The starting design is a 70-residue minibinder that lays two helices against an acyl-CoA thioesterase from the Terrabacteria group, mostly along the target's N-terminal helix. All structures and binding effects described here are computed predictions, not measurements.

Target sequence: MNLYLRLLLLTLRVRLAAALPGRRPSLWDEARTPFRVAPTDLDPLRHVNNGKYLSMLDLGRYDLLARSGFWQEASRRGWYAVVAAQTITYKRSLTLGQRFTLLTKVLGVDERAVYMEQTFVRQGAVVARAVVQARFLRRAGGQVTPEELVAAAGGAPRDLTLPGWVHEWADAVRISSGGAR

Starting design: EPPVFTPKEAFFAFLNFLFSDEGIIIFNVKFRGREIPLSIRRDEKKGRIELSPSFLRFLLEFLLDEERRQ

A model of the two together, with the target as the first chain:
Amino acid sequence: MNLYLRLLLLTLRVRLAAALPGRRPSLWDEARTPFRVAPTDLDPLRHVNNGKYLSMLDLGRYDLLARSGFWQEASRRGWYAVVAAQTITYKRSLTLGQRFTLLTKVLGVDERAVYMEQTFVRQGAVVARAVVQARFLRRAGGQVTPEELVAAAGGAPRDLTLPGWVHEWADAVRISSGGAR
Amino acid sequence: EPPVFTPKEAFFAFLNFLFSDEGIIIFNVKFRGREIPLSIRRDEKKGRIELSPSFLRFLLEFLLDEERRQ
């Protein structure tokens, strides 16, 4: 199943869920995106291709933004997101027909980027985990600061603290430093 | 004058329309070397989304092209 078909199906699911009674998810809630391994997700060894994990990460972040209404707000403002860096650790393989859930939540922000943790879970066990550094840009040009993004989201939880290792990772992987870094 | 979109932009315009309360959107897509006029409207009385025939054809062909690339 290709990315765009999965995007369409996710969009329809989000629309259906919004019509049901209950609390609307916020940007700061953890999104749960269900998946089933399809034949087109597999590599020659019959395990999920590493590149497909990255595509599923994109879908999980879209799901979080769409369910919270932030996708629609960002689109209205002419904003879009890009992945500046990401790390993923694989613990267990996924094979054809297996069901799993991708959990997506915002870890925190620094002065330039938003950081999201995404966890692949099957039957209560973590099978892979990623951290994604995202930046928001304007179609008209320039960068959307995380402060502007938080304001557009209606504020952020006070206890949203970026782990120290994420700061160190972000510094270590940065490309195009003008200084000694 | 209706905007002209790439196929990916047209696809995301469709997704954004699904989230909106807009009654209609009209645009063109550059697809397979042609500019194709597309429209989507919301039938408020029936609560349905109505795609022009060219939009339905575009959507199906776009999704099939992306399936073959994967």
């Amino acid at each position: 199943m290709n990315l765009y078909l999965r995007l369409l199906l996710l969009t329809l699911r989000v629309r259906l869920a919004a019509a049901l009674p209950g609390r609307r998810p916020s940007l700061w809630d953890e999104a749960r995106t269900p998946f089933r391994v399809a034949p087109t997700d597999l590599d020659p060894l019959r395990h999920v291709n590493n590149g497909k994990y990255l595509s599923m990460l994109d879908l999980g972040r879209y799901d979080l933004l769409a369910r919270s209404g932030f996708w629609q707000e960002a689109s209205r403002r002419g904003w879009y997101a890009v992945v500046a860096a990401q790390t993923i650790t694989y613990k267990r393989s996924l094979t054809l027909g297996q069901r799993f859930t991708l959990l997506t939540k915002v870890l925190g922000v620094d002065e330039r980027a938003v950081y999201m943790e995404q966890t692949f879970v099957r039957q209560g066990a973590v099978v892979a985990r990623a951290v994604v550094q995202a930046r928001f840009l304007r179609r008209a040009g320039g960068q959307v600061t995380p402060e502007e993004l938080v304001a557009a989201a209606g504020g952020a939880p006070r206890d949203l603290t970026l782990p120290g290792w994420v700061h160190e990772w972000a510094d270590a992987v940065r490309i195009s430093s003008g200084g000694a870094r | 004058e209706p905007p002209v979109f790439t196929p990916k932009e047209a696809f995301f315009a469709f997704l954004n329309f699904l989230f909106s309360d807009e009654g209609i959107i009209i645009f063109n897509v550059k697809f397979r070397g042609r500019e194709i006029p597309l429209s989507i409207r919301r039938d408020e009385k029936k609560g349905r989304i109505e795609l022009s025939p060219s939009f339905l054809r575009f959507l199906l062909e776009f999704l099939l092209d992306e399936e073959r690339r994967q």

The binder's first helix supplies a largely hydrophobic face. Lys8 and Phe11 rest on target Tyr4, Phe11 and Phe12 on target Leu7, and Phe14 and Leu15 on target Leu8. Leu15, Leu18 and Phe19 gather around target Thr11, while Phe12, Asn16 and Phe19 reach target Trp71 on another helix.

From the binder's second helix and tail, Phe62, Leu63 and Glu66 also meet target Tyr4, and Leu63, Glu66, Glu67 and Gln70 surround target Asn2. Binder Arg42 sits near the like charge of target Arg15. Each candidate below is made from the working design, meaning the best so far, and every swap is in the binder.

The Phe14→Ile, Leu18→Glu, Phe62→Met candidate, set against the starting design, is predicted to be a much weaker binder. It gives up rings against target Leu8 and Tyr4 and puts a carboxylate where leucine covers target Thr11. Burying a charge is costly and may be the trouble, but the candidate has no reliable modelled pose in which to check this.

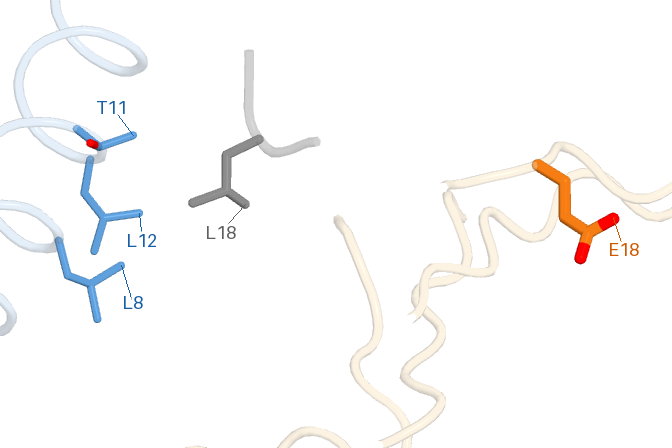
Leu18→Glu laid onto the earlier pose near target Leu8, Thr11 and Leu12, with the old side chain gray, the new one orange and target residues blue. In every panel, a dashed line is a polar contact in that particular model; only those that persist from model to model count as bonds in the text.

It would seem that Phe12→Ile, Leu18→Met, Glu66→Thr and Glu67→Thr leave predicted affinity far lower. Beforehand, Phe12 spans target Leu7 and Trp71, and Glu67 hydrogen-bonds to target Asn2. The new contacts are uncertain, but isoleucine and threonine have less reach, and threonine tends to weaken helices.

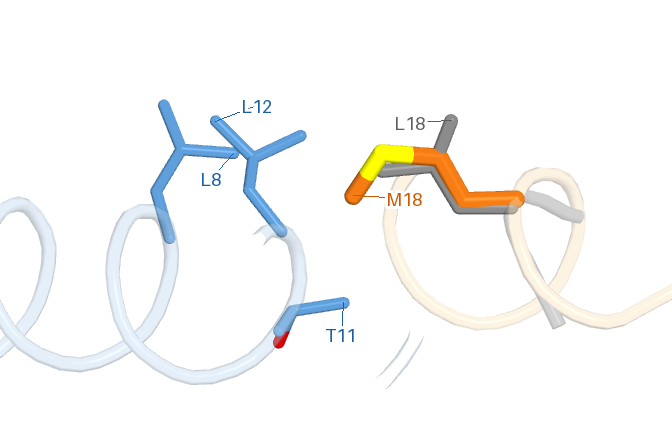
Leu18→Met beside target Leu8, Thr11 and Leu12.

Take Phe14→Tyr, Asn16→His and Leu18→Trp: relative to the working design, computed binding improves greatly. Trp18 keeps the contact with target Thr11 and the backbone hydrogen bond to target Arg15, and its broad indole also lies against target Leu12 and Arg15. His16 leans on target Trp71 and hydrogen-bonds to target Ser75, while Tyr14 stays on target Leu8. More buried surface is a plausible cause, though no single swap is isolated. This candidate becomes the working design.

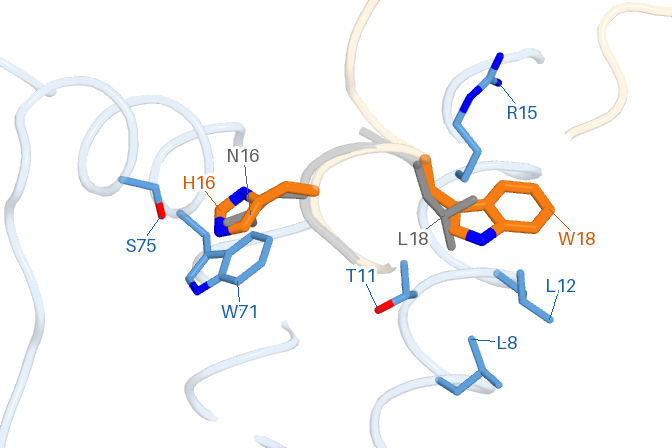
Leu18→Trp and Asn16→His with target Thr11, Leu12, Arg15, Trp71 and Ser75.

The Lys8→His, Phe11→Tyr, Phe19→Lys candidate is expected to bind far more weakly than the working design. The first two swaps alter neighbors of target Tyr4. The third replaces a ring lodged among target Thr11, Val14, Arg15, Trp71 and Gln72. No dependable placement emerges, but a positive charge probably suits this partly hydrophobic, arginine-flanked pocket poorly.

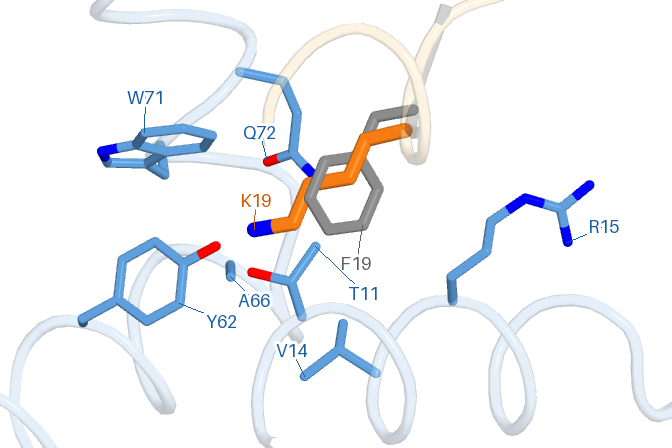
Phe19→Lys overlaid on the earlier pose among target Val14, Arg15 and Trp71.

Phe11→Glu, Leu63→Ile and Gln70→Tyr appear to leave modelled affinity much lower. Phe11 ordinarily covers target Tyr4, Leu7 and Leu8, a greasy patch with little to offer a carboxylate. Leu63's fit against target Tyr4 and Leu5 is also at stake, as is Gln70's hydrogen bond to target Lys52. With the new pose unresolved, these possibilities remain open.

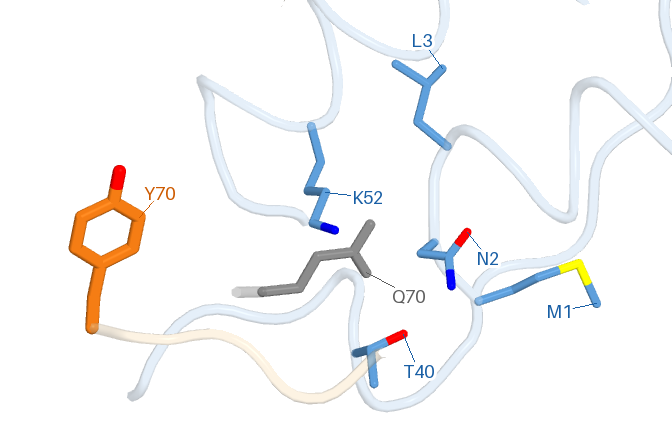
Gln70→Tyr superimposed on the earlier pose near target Asn2, Thr40 and Lys52.

For His16→Asn, Trp18→Leu, Phe19→Leu and Leu56→Phe, predicted binding persists about unchanged. Leu18 touches only target Thr11, Leu19 holds target Thr11, Val14 and Gln72, and Asn16 regains its hydrogen bond to target Trp71. Position 56 has no lasting target contact either way. The lost packing may be offset at target Arg15, which gains a salt bridge from binder Asp21 and a backbone hydrogen bond from binder Ser20. The swaps are not carried forward.

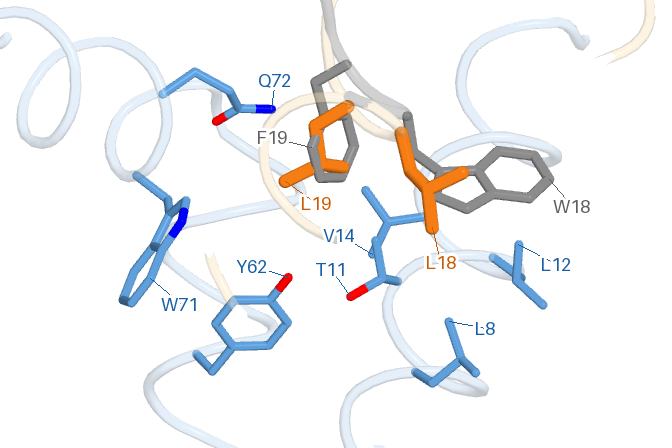
Phe19→Leu and Trp18→Leu with target Thr11, Leu12, Val14 and Gln72.

The Phe11→Trp, Phe19→Leu, Glu67→Arg candidate, set against the working design, is a far weaker binder in the prediction. Its position on the target is uncertain. Since Leu19 is tolerated in the previous candidate, suspicion falls on the other swaps: tryptophan may crowd target Tyr4, Leu7 and Leu8, and arginine may fail to reproduce glutamate's hydrogen bonds to target Asn2.

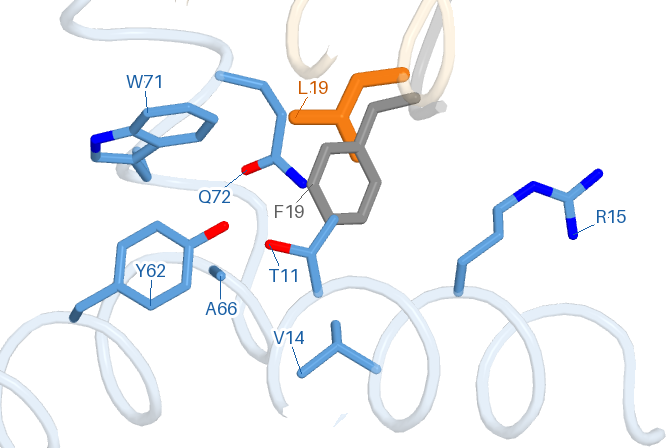
Phe19→Leu laid onto the earlier pose among target Thr11, Val14, Trp71 and Gln72.

It would seem that Phe19→Tyr, Phe62→His and Gln70→His lower the computed affinity sharply. Tyrosine brings a hydroxyl to the pocket by target Val14 and Trp71, and His62 offers target Tyr4 a smaller, more polar ring. His70 may forfeit the hydrogen bond to target Lys52. Added polarity at packing sites is a reasonable suspect, though there is no trustworthy structure to confirm it.

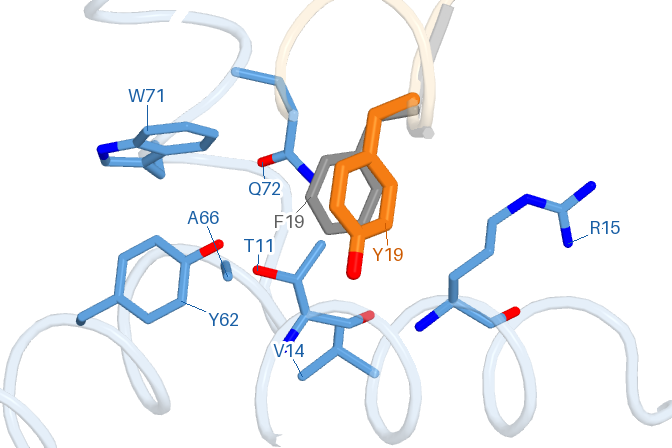
Phe19→Tyr overlaid on the earlier pose near target Val14, Tyr62, Ala66 and Trp71.

Consider Tyr14→Phe, Phe62→Tyr, Glu66→Leu and Glu67→Arg: relative to the working design, predicted binding deteriorates greatly. Tyr14 normally lies on target Leu8, Phe62 and Glu66 flank target Tyr4, and Glu67 bonds to both the backbone and side chain of target Asn2. Acidic groups generally suit the start of a helix, so losing them here may matter, although the new arrangement is unclear.

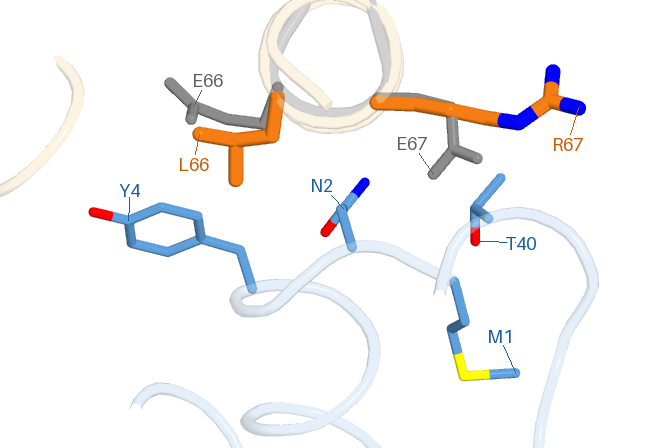
Glu67→Arg and Glu66→Leu superimposed on the earlier pose by target Met1, Asn2 and Tyr4.

The Phe12→Asn, Leu15→Glu, Phe19→Arg, Gln70→Phe candidate is modelled as a much weaker binder. In the working design, Phe12, Leu15 and Phe19 form a hydrophobic ridge linking the target's N-terminal helix to its Trp71. Making that ridge polar or charged probably removes much of the drive to bury it, and Phe70 cannot replace a side-chain hydrogen bond. No convincing complex is found.

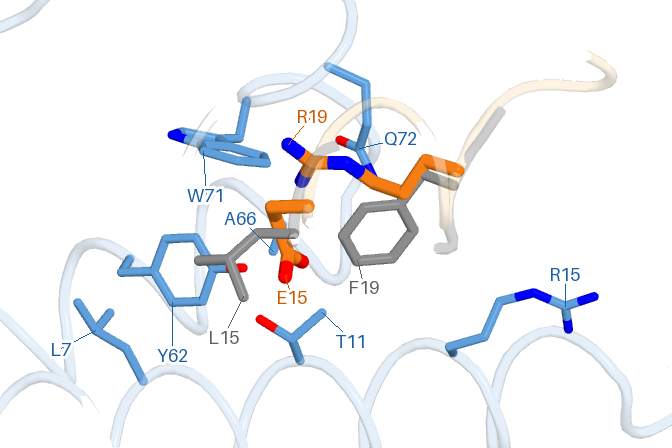
Phe19→Arg and Leu15→Glu laid onto the earlier pose near target Leu7, Thr11, Arg15 and Trp71.

His16→Leu, Trp18→Ser and Leu63→Met seem to leave expected affinity far lower. Leucine cannot supply histidine's hydrogen bond to target Ser75, and serine is too small to cover target Thr11, Leu12 and Arg15 as tryptophan does. Methionine changes the shape presented to target Tyr4 and Leu5. This reasoning rests on the old contacts, since the candidate cannot be placed reliably.

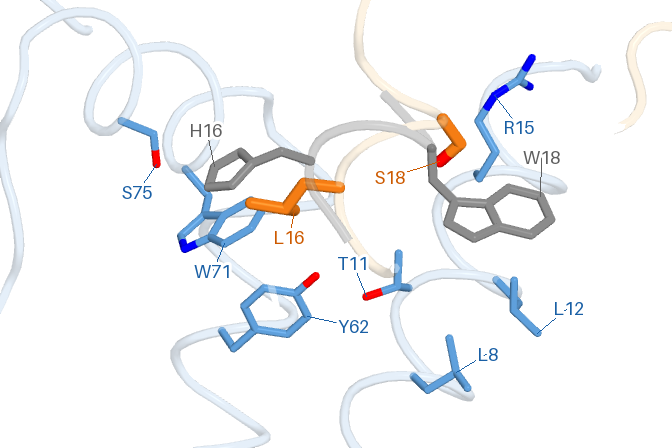
His16→Leu and Trp18→Ser overlaid on the earlier pose with target Leu12, Arg15, Trp71 and Ser75.

With Leu15→Phe, Trp18→Leu and Gln70→Glu, computed binding deteriorates steeply. Leu15 sits centrally among target Leu8, Thr11 and Trp71, where a rigid ring may not fit. Leu18 covers less than tryptophan, though an earlier candidate tolerates it. Glu70 could in principle pair with target Lys52, but the pose is too uncertain to show this.

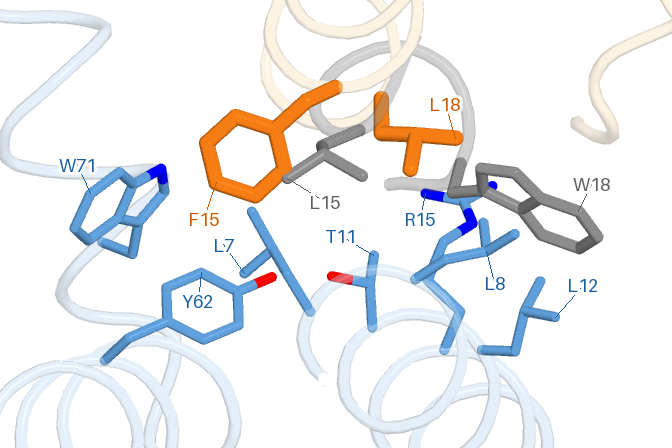
Leu15→Phe and Trp18→Leu beside target Leu8, Thr11, Leu12 and Trp71.

The Phe12→Met, Trp18→Leu, Phe19→Leu, Asn28→Ala candidate, set against the working design, is predicted to bind much more weakly. Met12 keeps target Trp71 but releases target Tyr4 and Leu7, and Leu18 no longer lies against target Leu12 or Arg15. Leu19, however, is well surrounded and even reaches target Tyr62 and Ala66. Position 28, on a binder strand, has no persistent target contact but might affect the fold. The contacts only partly explain so large a drop.

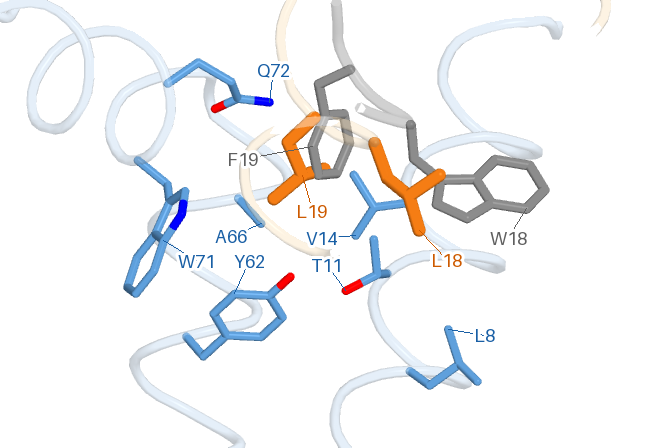
Phe19→Leu and Trp18→Leu with target Thr11, Val14, Tyr62, Ala66 and Trp71.

It would seem that Tyr14→Phe, His16→Asn, Trp18→Leu and Glu35→Arg leave predicted affinity much lower. This is the starting design again, apart from Arg35, which does not engage the target. The indole's packing against target Leu12 and Arg15 disappears, along with the hydrogen bond to target Ser75. The result supports the joint value of the earlier swaps without separating them.

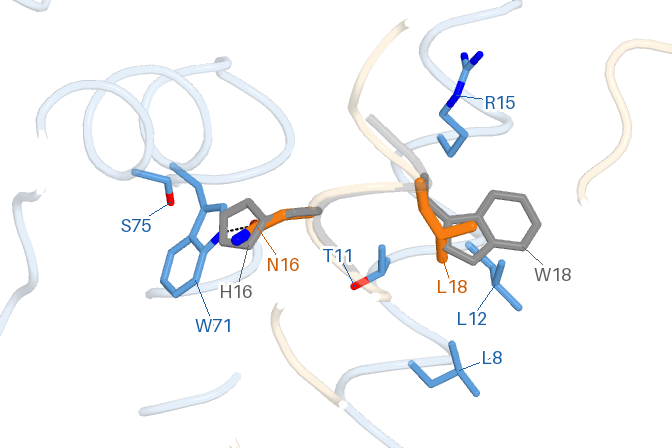
Trp18→Leu and His16→Asn near target Leu12, Arg15, Trp71 and Ser75.

Take Phe11→Leu, Leu15→Lys, Trp18→Asp and Gln70→Met: modelled binding falls far below that of the working design. Charges replace the side chains covering target Leu8, Thr11 and Leu12, and a ring against target Tyr4 is removed. Aspartate might attract target Arg15, but stripping water from the new charges likely costs more. The prediction settles on no clear pose.

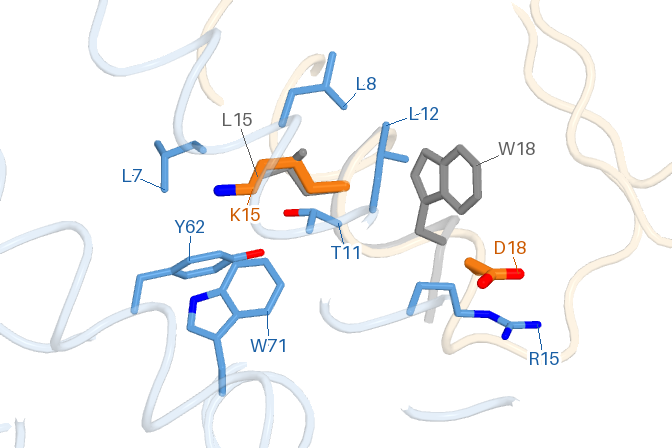
Leu15→Lys and Trp18→Asp superimposed on the earlier pose by target Leu8, Thr11, Leu12 and Arg15.

The Phe11→Ile, Phe62→Tyr, Glu66→Leu candidate is computed to be a far weaker binder. Every replaced residue touches target Tyr4, so that ring's enclosure is reshaped from several sides at once. The new contacts cannot be assigned, but the result suggests that hydrophobicity alone is insufficient here and that shape matters too.

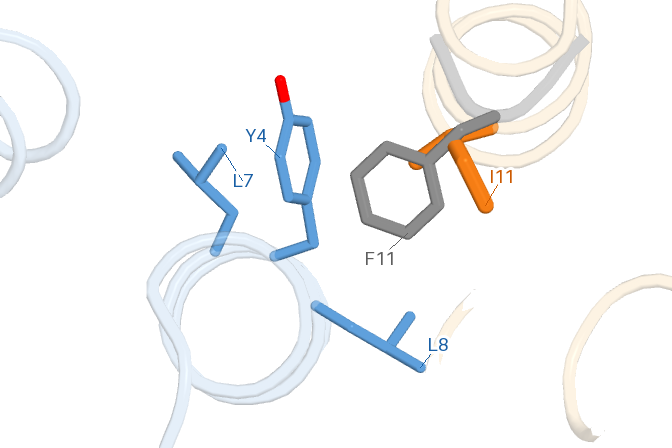
Phe11→Ile laid onto the earlier pose against target Tyr4, Leu7 and Leu8.

Phe12→Tyr, Leu15→Ser and Trp18→Phe appear to reduce expected affinity greatly. Positions 12 and 18 stay aromatic, whereas serine would leave a polar gap where Leu15 meets target Leu8, Thr11 and Trp71. That makes Ser15 the likeliest cause, an inference made without a credible bound structure.

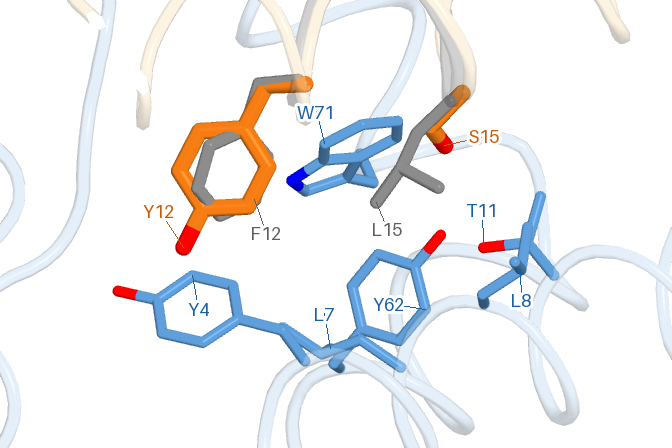
Leu15→Ser and Phe12→Tyr overlaid on the earlier pose near target Leu7, Leu8, Thr11 and Trp71.

Consider Phe12→Met, His16→Asn, Phe19→Leu and Glu44→Arg: relative to the working design, predicted binding improves. Met12 retains only target Trp71, to which Asn16 again hydrogen-bonds. Leu19 nestles against target Thr11, Val14 and Gln72, and binder Leu15 exchanges target Trp71 for target Leu7. Arg44, in a loop, makes no stable target contact. Since several contacts are lost, the interface does not readily explain the gain. Met12 and Leu19 also occur in a much poorer candidate lacking Trp18, so their value probably depends on their company. All four swaps are kept.

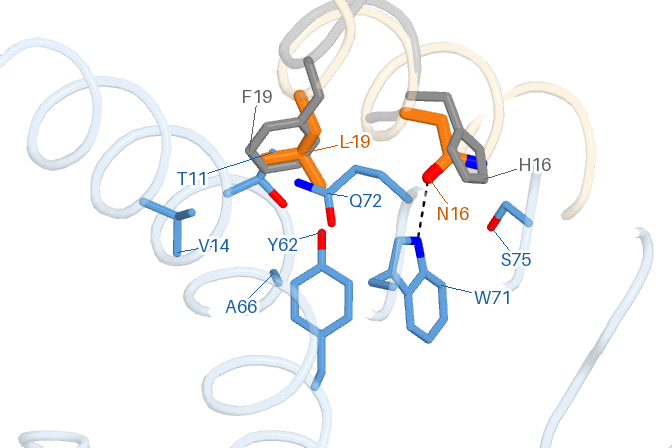
Phe19→Leu and His16→Asn with target Thr11, Val14, Trp71 and Gln72.

This candidate is the best overall and is predicted to bind far better than the starting design. Its net changes are Phe12→Met, Phe14→Tyr, Leu18→Trp, Phe19→Leu and Glu44→Arg.

Final design: EPPVFTPKEAFMAYLNFWLSDEGIIIFNVKFRGREIPLSIRRDRKKGRIELSPSFLRFLLEFLLDEERRQ

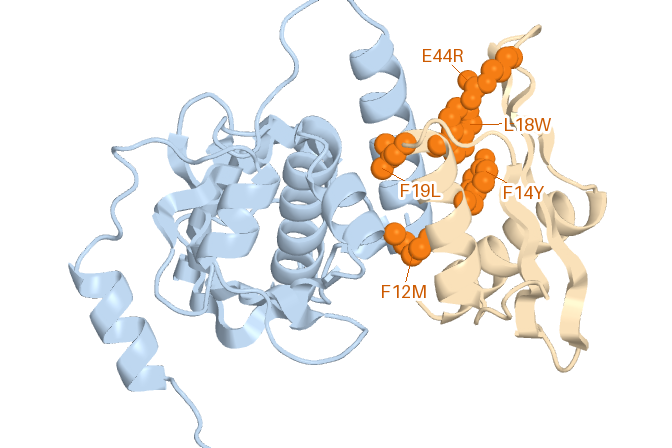
The final complex, with the target pale blue, the binder pale orange and side chains that differ from the start as orange spheres.

For this target, the predictions favor an uncharged, closely fitted face along its N-terminal helix. That means binder Phe11 on target Tyr4, Leu15 among target Leu7, Leu8 and Thr11, and an aromatic residue at binder position 14 over target Leu8. Binder Trp18, covering target Leu12 and Arg15, appears with Tyr14 in both improved designs, although leucine can serve at position 18 in one combination. Toward target Trp71 there is some latitude: the binder can carry phenylalanine or methionine at 12, a hydrogen-bonding asparagine or histidine at 16, and phenylalanine or leucine at 19.

The predictions also favor keeping binder Phe62, Leu63, Glu66, Glu67 and Gln70 around target Asn2 and Tyr4. They disfavor charges at binder positions 11, 15, 18 and 19, serine in place of the large packing residues, and reshaping of the enclosure around target Tyr4. Because every candidate combines several swaps, these preferences are firmer for each patch as a whole than for any single residue.